# Minibinder design against a Cetobacterium MoaD/ThiS family protein

The target is a MoaD/ThiS family protein from Cetobacterium.

Target sequence: LQSSWMGKCLPYKRNSTKTRIRRFMLEIRFFATLRNNRGNIVKIPFYQDITGVQLLKIFNISQDQVSIFLVNGFHRSLDTKLCNDDVISIFPPVGGG

Starting binder sequence: QPIRIARERADLLVESSKDKAKAERFKRNFMSAFEREVRRKGSSGMSPKEVARFFSDFFERNQ

Backbone model:
């Protein structure tokens, strides 16, 4: 079966009442100790070809501090290219100390 | 396939965590709670976003 849930960015350029041209943003949700000095939810500008690896660099998070990386509720690798308006959730390992 | 998604997520947590006993306990408790929720709502009522929300809520409560 094809992985068709959220594998691709939707083309969102229709002339709808809400979304002809929008802010280019990502929403990042941090959990547990990753919230320290960052808050629960942070919005940053989206730019083409941004990936989870680049997000971690922006927030000074090493990859070994990340257990689960979700994009719109789907687990994705850190190399996954993100889309405008994506909601990213980042969880640390249990018992990280 | 919400149960499969949830299990995969819990397995990732176990694999990446140093304290395996704590992570396995978390996984066991999470899967029990999640399977109960699926039975209550029916699996067709659990989108990937709803699985993620259930997981994140459970994770925050059990830290």
């Amino acid at each position: 079966l094809q992985s068709s849930w959220m594998g691709k960015c939707l083309p969102y350029k229709r002339n709808s009442t809400k979304t002809r041209i929008r802010r280019f943003m990502l929403e990042i949700r941090f959990f547990a100790t990753l919230r320290n000095n960052r808050g629960n939810i942070v919005k940053i500008p989206f730019y083409q070809d941004i990936t989870g690896v680049q997000l971690l660099k922006i927030f000074n998070i090493s990859q070994d501090q990340v257990s689960i990386f979700l994009v719109n509720g789907f687990h994705r690798s850190l190399d996954t290219k993100l889309c405008n308006d994506d909601v990213i959730s980042i969880f640390p390992p249990v018992g990280g100390g | 396939q919400p149960i499969r998604i949830a299990r995969e997520r819990a397995d990732l947590l176990v694999e990446s965590s140093k304290d395996k006993a704590k992570a396995e306990r978390f996984k066991r408790n999470f899967m029990s709670a999640f399977e109960r929720e699926v039975r209550r709502k029916g699996s067709s009522g659990m989108s990937p976003k709803e699985v993620a929300r259930f997981f994140s809520d459970f994770f925050e409560r059990n830290q």

All structures and outcomes here are computed rather than measured, with each effect judged by comparing predicted interfaces.

## Helix 3 and the target's loops

The first candidate carries the binder replacement K49M and is predicted to bind more tightly than the starting design. K49, in helix 3, only grazes the target's N72, whereas methionine packs against both N72 and G73. The binder's P48 also gains contact with G73, although its S16 loses a hydrogen bond to the target's S67. Methionine is about as long and flexible as lysine but has no charge, which probably lets it lie more easily against this loop. K49M is carried forward in the parent sequence.

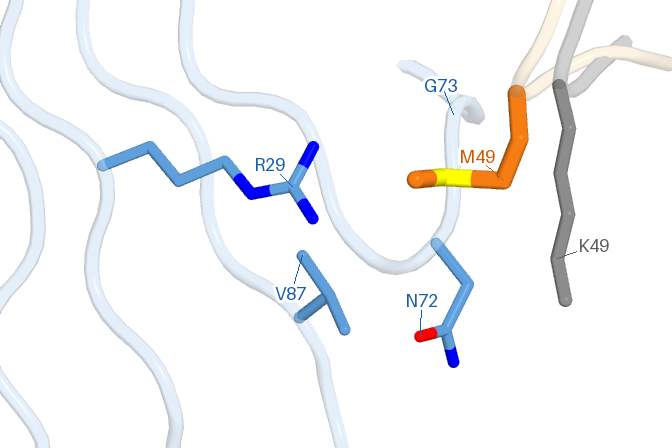
K49M near the target's R29, N72, G73 and V87, with the old side chain in gray, the new one in orange and target residues in blue. Only one of the repeated predictions is pictured each time, with dashes for its possible hydrogen bonds; only those that persist from model to model count as bonds in the text.

With F59Q, further along helix 3, the binder is predicted to bind much more weakly than the parent sequence. F59 rests against the target's A32, F91 and P92, a nonpolar group that suits an aromatic ring. The glutamine candidate yields no reliable bound structure, so its contacts cannot be described. A flexible, polar amide is presumably a poor substitute for the ring, and F59 stays.

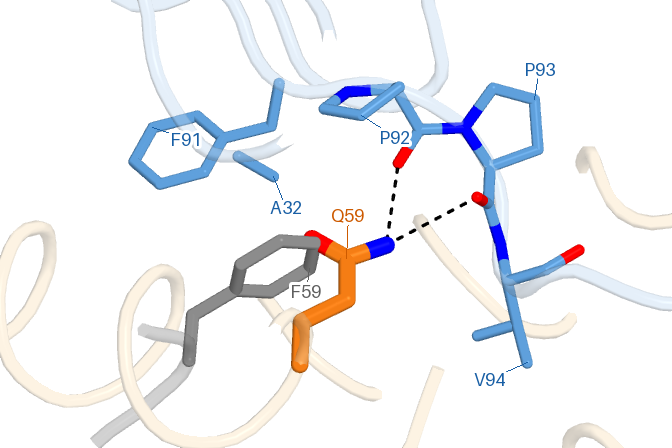
F59Q with the target's A32, F91, P92, P93 and V94.

## Helices 1 and 2 at the target's sheet and tail

R9L, in binder helix 1, gives a candidate that is predicted to bind more weakly. The arginine does two jobs: it packs on the target's strand residues I68 and L70, and it donates a hydrogen bond to the backbone of G73. Leucine keeps only the L70 contact. Its side chain cannot form hydrogen bonds, and the result suggests that hydrophobic packing alone is not enough here. The parent sequence is unchanged.

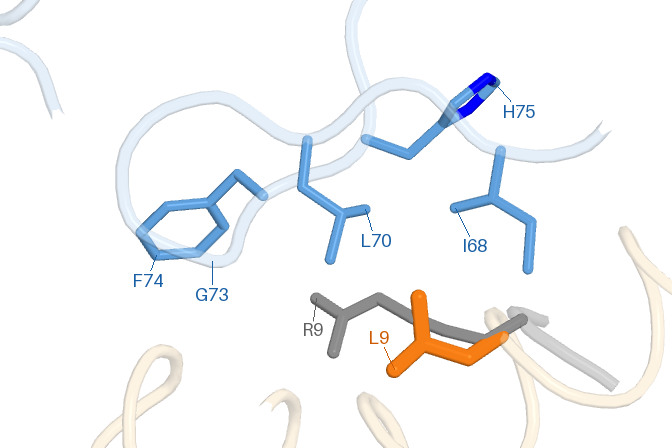
R9L beside the target's I68, L70, G73, F74 and H75.

Replacing K22 in binder helix 2 with asparagine, K22N, also weakens predicted binding. Lysine packs against V94 in the target's C-terminal tail, while asparagine only brushes V94 and G95. The binder's F59 picks up a contact with V94, but the candidate still falls short. The likely advantage of lysine is its long hydrocarbon stem, which can lie along a valine in a way that a short amide cannot. K22 is retained.

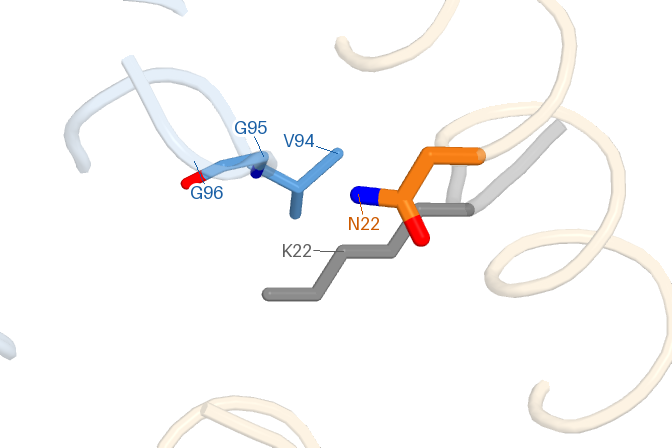
K22N next to the target's V94, G95 and G96.

The R9I candidate is predicted to bind more weakly than the parent sequence. Isoleucine preserves the arginine's packing on both I68 and L70 of the target, and the hydrogen bond between binder S16 and target S67 reappears. What goes missing is the hydrogen bond to the G73 backbone. Since leucine and isoleucine both give up that bond and both fare worse, a polar interaction from position 9 seems to matter more than covering the strand. The replacement is dropped.

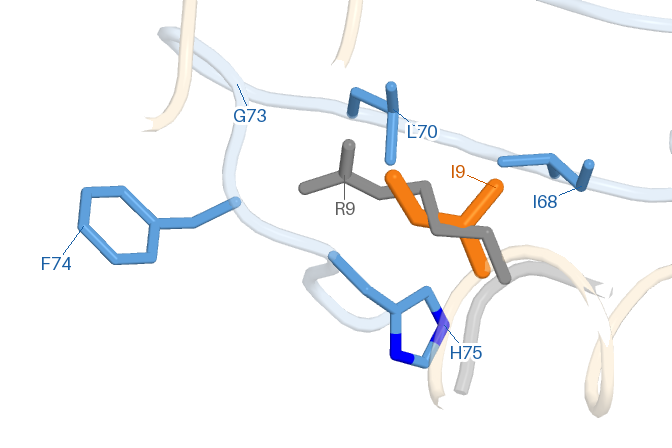
R9I with the target's I68, L70, G73, F74 and H75.

For A23L, in binder helix 2, the prediction is far weaker binding. A23 makes only marginal contact with the target's V94, and with leucine the complex has no dependable pose. A larger side chain might crowd the target's tail or disturb the packing of the binder's own helices, but the contacts do not settle the cause. The parent sequence keeps its alanine.

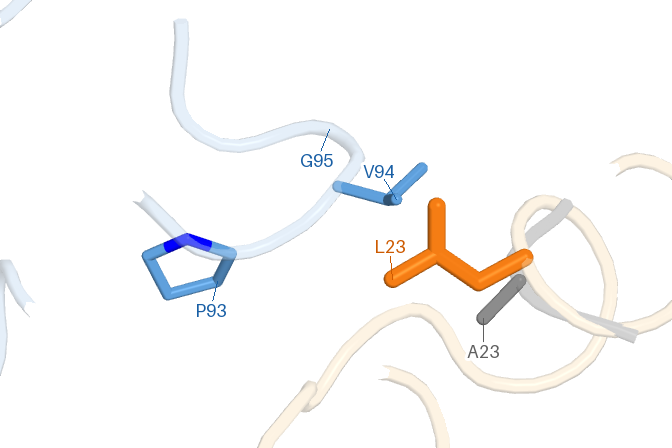
A23L, laid onto the earlier design's pose, near the target's P93, V94 and G95.

## Helix 3 along the target's sheet and adjoining loops

F59Y adds a hydroxyl to the binder's ring, and the candidate is predicted to bind more weakly. Tyrosine still packs on the target's A32 and P92 and forms a new hydrogen bond to the P93 backbone, but it loses phenylalanine's contact with F91. The neighboring binder residue E60 also stops packing on the target's F31, while the S16 hydrogen bond to S67 returns. Accommodating the hydroxyl may shift the ring from its best position, at a cost the new bonds do not repay. F59 remains.

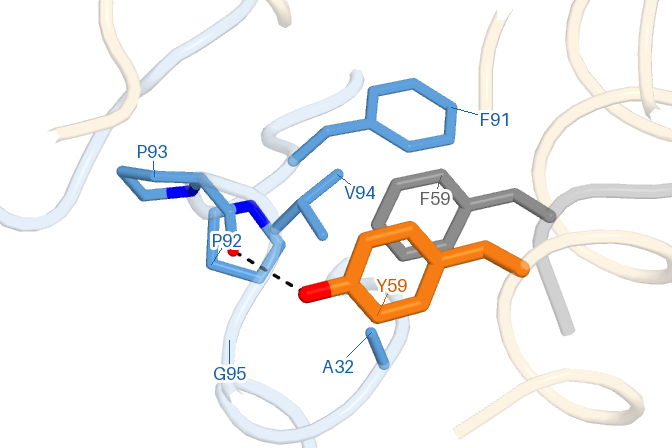
F59Y among the target's A32, F91, P92, P93, V94 and G95.

Predicted binding is also weaker with F59W. Tryptophan keeps the target's A32 and P92 and extends to P93 and V94, but no longer packs on F91. Although binder S16 regains its bond to S67, L13 loses the target's I68, and E60 loses both its F31 packing and its hydrogen bond to the A32 backbone. The larger ring appears to unsettle contacts elsewhere on the interface, so it is not adopted.

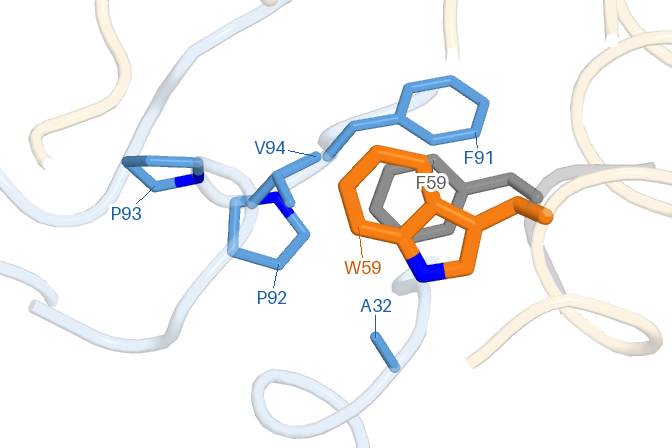
F59W with the target's A32, F91, P92, P93 and V94.

A candidate with A52E, in binder helix 3, is predicted to bind more tightly than the parent sequence. Alanine hardly reaches the target's L70 and G73. Glutamate packs on L70 and forms hydrogen bonds with S89 and the G73 backbone, and binder S16 again bonds to S67. The longer side chain seems to fill unused space, with its methylene groups against the leucine and its carboxylate among polar partners. A52E joins K49M in the parent sequence.

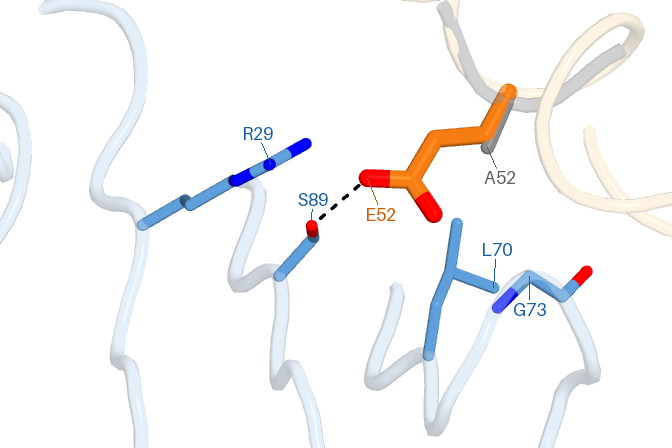
A52E near the target's R29, L70, G73 and S89.

Against this updated parent sequence, M49H is predicted to bind more weakly. The binder's methionine packs on the target's N72, whereas histidine leaves that residue and makes only a glancing contact with R29. Binder E52 loses its hydrogen bond to G73, and Q63 loses contact with A32, though K22 gains a bond to the target's G95 backbone. A rigid, polar ring probably cannot follow the loop as methionine does. M49 is kept.

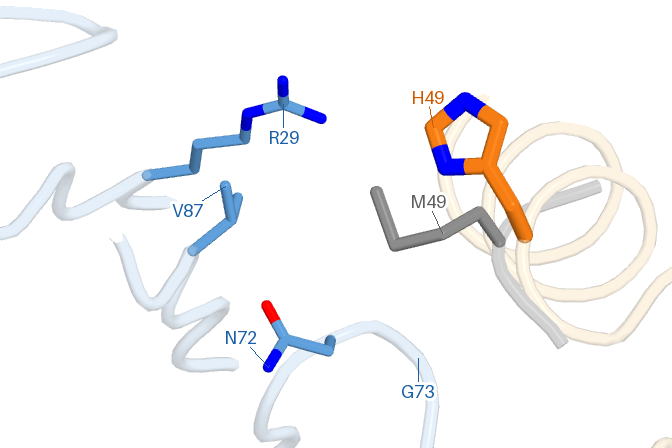
M49H with the target's R29, N72, G73 and V87.

M49N likewise lowers predicted affinity. Methionine's packing on the target's N72 gives way to faint contacts with N72 and G73, with no other change noted at the interface. Lysine, histidine and asparagine all pack poorly here, which suggests that this site rewards a side chain that is both long and nonpolar. The parent sequence again stays as it is.

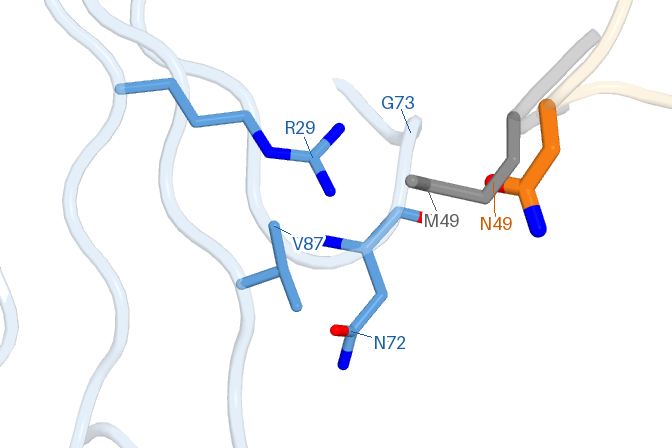
M49N beside the target's R29, N72, G73 and V87.

The binder replacement S56H is predicted to bind much more weakly. S56 sits in helix 3 against two aromatic residues on the target's strands, F31 and F91. No trustworthy complex emerges with histidine. Because a side chain as small as serine already touches both rings, there is probably too little room for an imidazole. S56 is left in place.

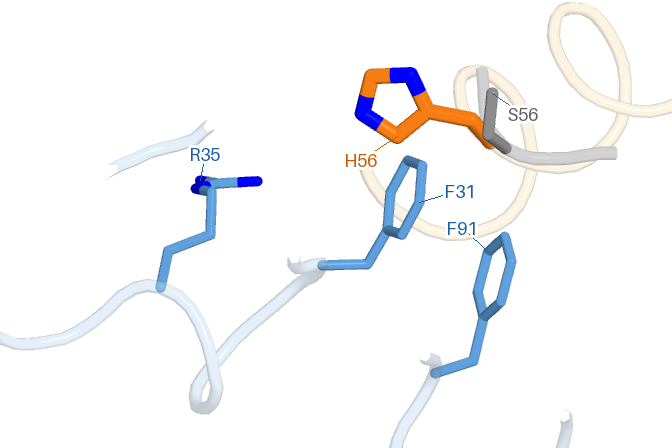
S56H facing the target's F31, R35 and F91.

One helical turn further on, E60I produces a large drop in predicted affinity. The binder's glutamate packs on the target's F31, forms a hydrogen bond with the A32 backbone and makes a salt bridge with R35. Isoleucine retains only the F31 packing. The polar interactions therefore look like the main value of this position, although the candidate cannot separate the salt bridge from the hydrogen bond. E60 is retained.

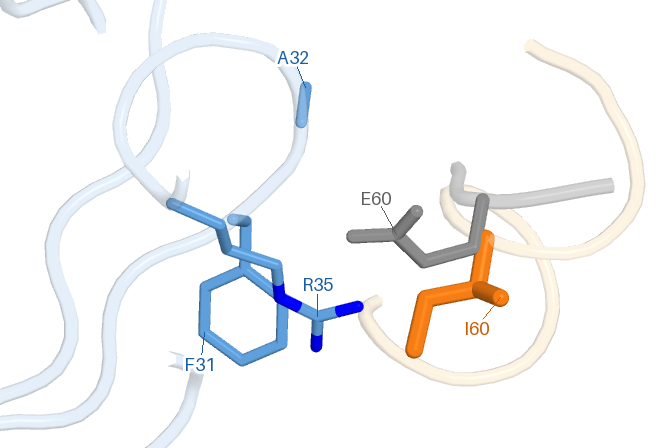
E60I with the target's F31, A32 and R35.

## Helix 1 and the target's S67 to H75 segment

With R9S, the binder is predicted to bind much more tightly than the parent sequence. Arginine here packs on the target's L70 and bonds to the G73 backbone; serine gives up both and forms a hydrogen bond with H75. The binder's I5 and L13 gain backbone hydrogen bonds with the target's H75 and S67, respectively, and M49 gains packing on V87. E52 loses its bond to G73.

The new backbone bonds suggest that a small side chain lets helix 1 settle closer to the target. This fits the leucine and isoleucine results, since those residues remove arginine's hydrogen bond while remaining bulky and offering no polar group in return. Size and hydrogen bonding may both contribute. R9S enters the parent sequence.

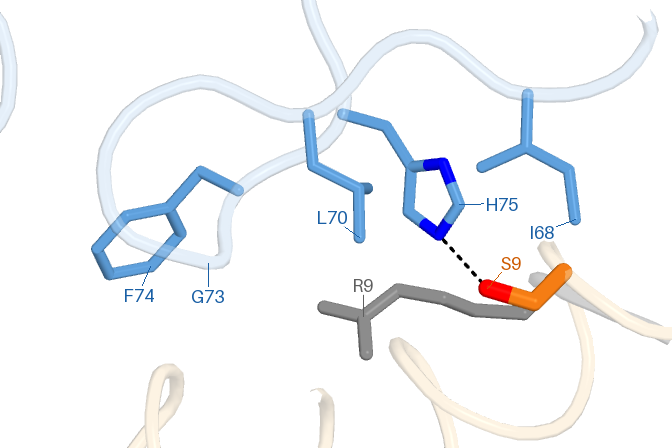
R9S near the target's I68, L70, G73, F74 and H75.

L13S, a turn along the same binder helix, is predicted to bind far more weakly. L13 makes a backbone hydrogen bond with the target's S67 and packs on I68, P93 and V94, bridging the strand and the tail. The serine candidate has no convincing bound arrangement. Unlike position 9, this site probably depends on hydrophobic bulk, which serine cannot supply. L13 stays.

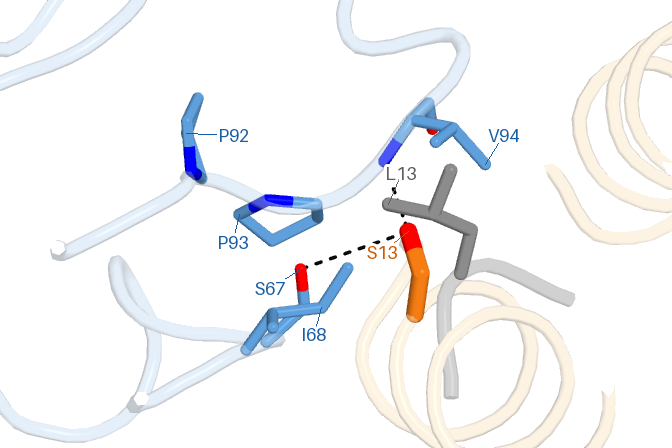
L13S with the target's S67, I68, P92, P93 and V94.

## The target's A32, F91 and P92 patch

F59W, now made in a parent sequence that includes S9 and E52, is predicted to bind much more weakly. This time tryptophan packs on the same target residues as phenylalanine, A32, F91 and P92, and binder E52 gains contact with F91. The losses lie in helix 1, where L12 and L13 give up their backbone hydrogen bonds with the target's S67, and L12 no longer packs on I68. Loss of F91 contact thus cannot explain every setback at position 59. In both backgrounds, the larger ring seems to disturb how helix 1 sits. F59 is kept.

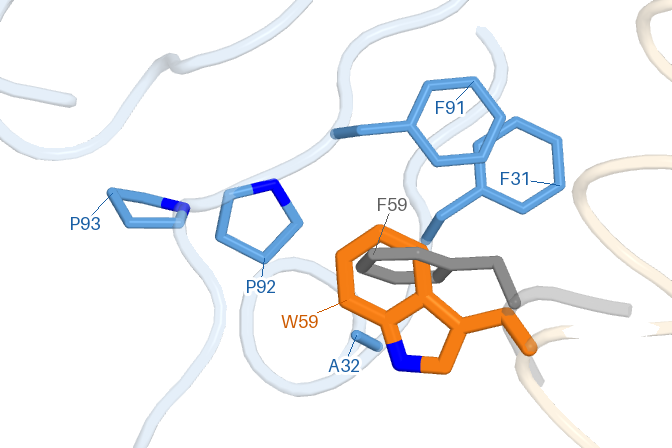
F59W beside the target's F31, A32, F91, P92 and P93.

## The resulting complex

The best design combines R9S, K49M and A52E. It has a confidently modelled interface and is predicted to bind much more tightly than the starting design.

Final binder sequence: QPIRIARESADLLVESSKDKAKAERFKRNFMSAFEREVRRKGSSGMSPMEVERFFSDFFERNQ

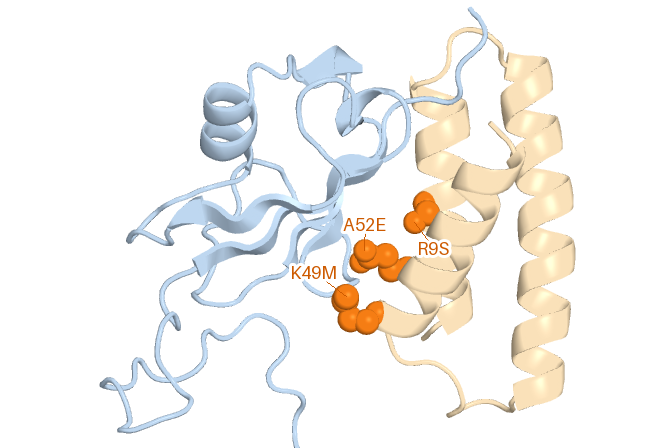
The whole final complex, with the target in pale blue, the binder in pale orange and the side chains that differ from the start as orange spheres.

## What the target wants from a binder

The predictions favor a hydrophobic core in which binder L13 meets the target's I68, P93 and V94, and F59 meets A32, F91 and P92. Phenylalanine outperforms glutamine, tyrosine and tryptophan at position 59. Binder F55 also packs on I68 and F91, though it is untested.

In helix 1, the predictions favor a small, polar serine at position 9, which bonds to the target's H75 and is accompanied by backbone hydrogen bonds to H75 and S67. In helix 3, they favor a long, nonpolar methionine at 49 against N72 and V87, glutamate at 52 against L70 and S89, and glutamate at 60 to reach the A32 backbone and R35. In helix 2, lysine at 22 is preferred to asparagine beside the target's tail.

The changes to avoid, by these predictions, are added bulk at binder positions 23, 56 and 59, branched hydrophobic residues at 9 and 60, and polar substitutes for L13, M49 or F59.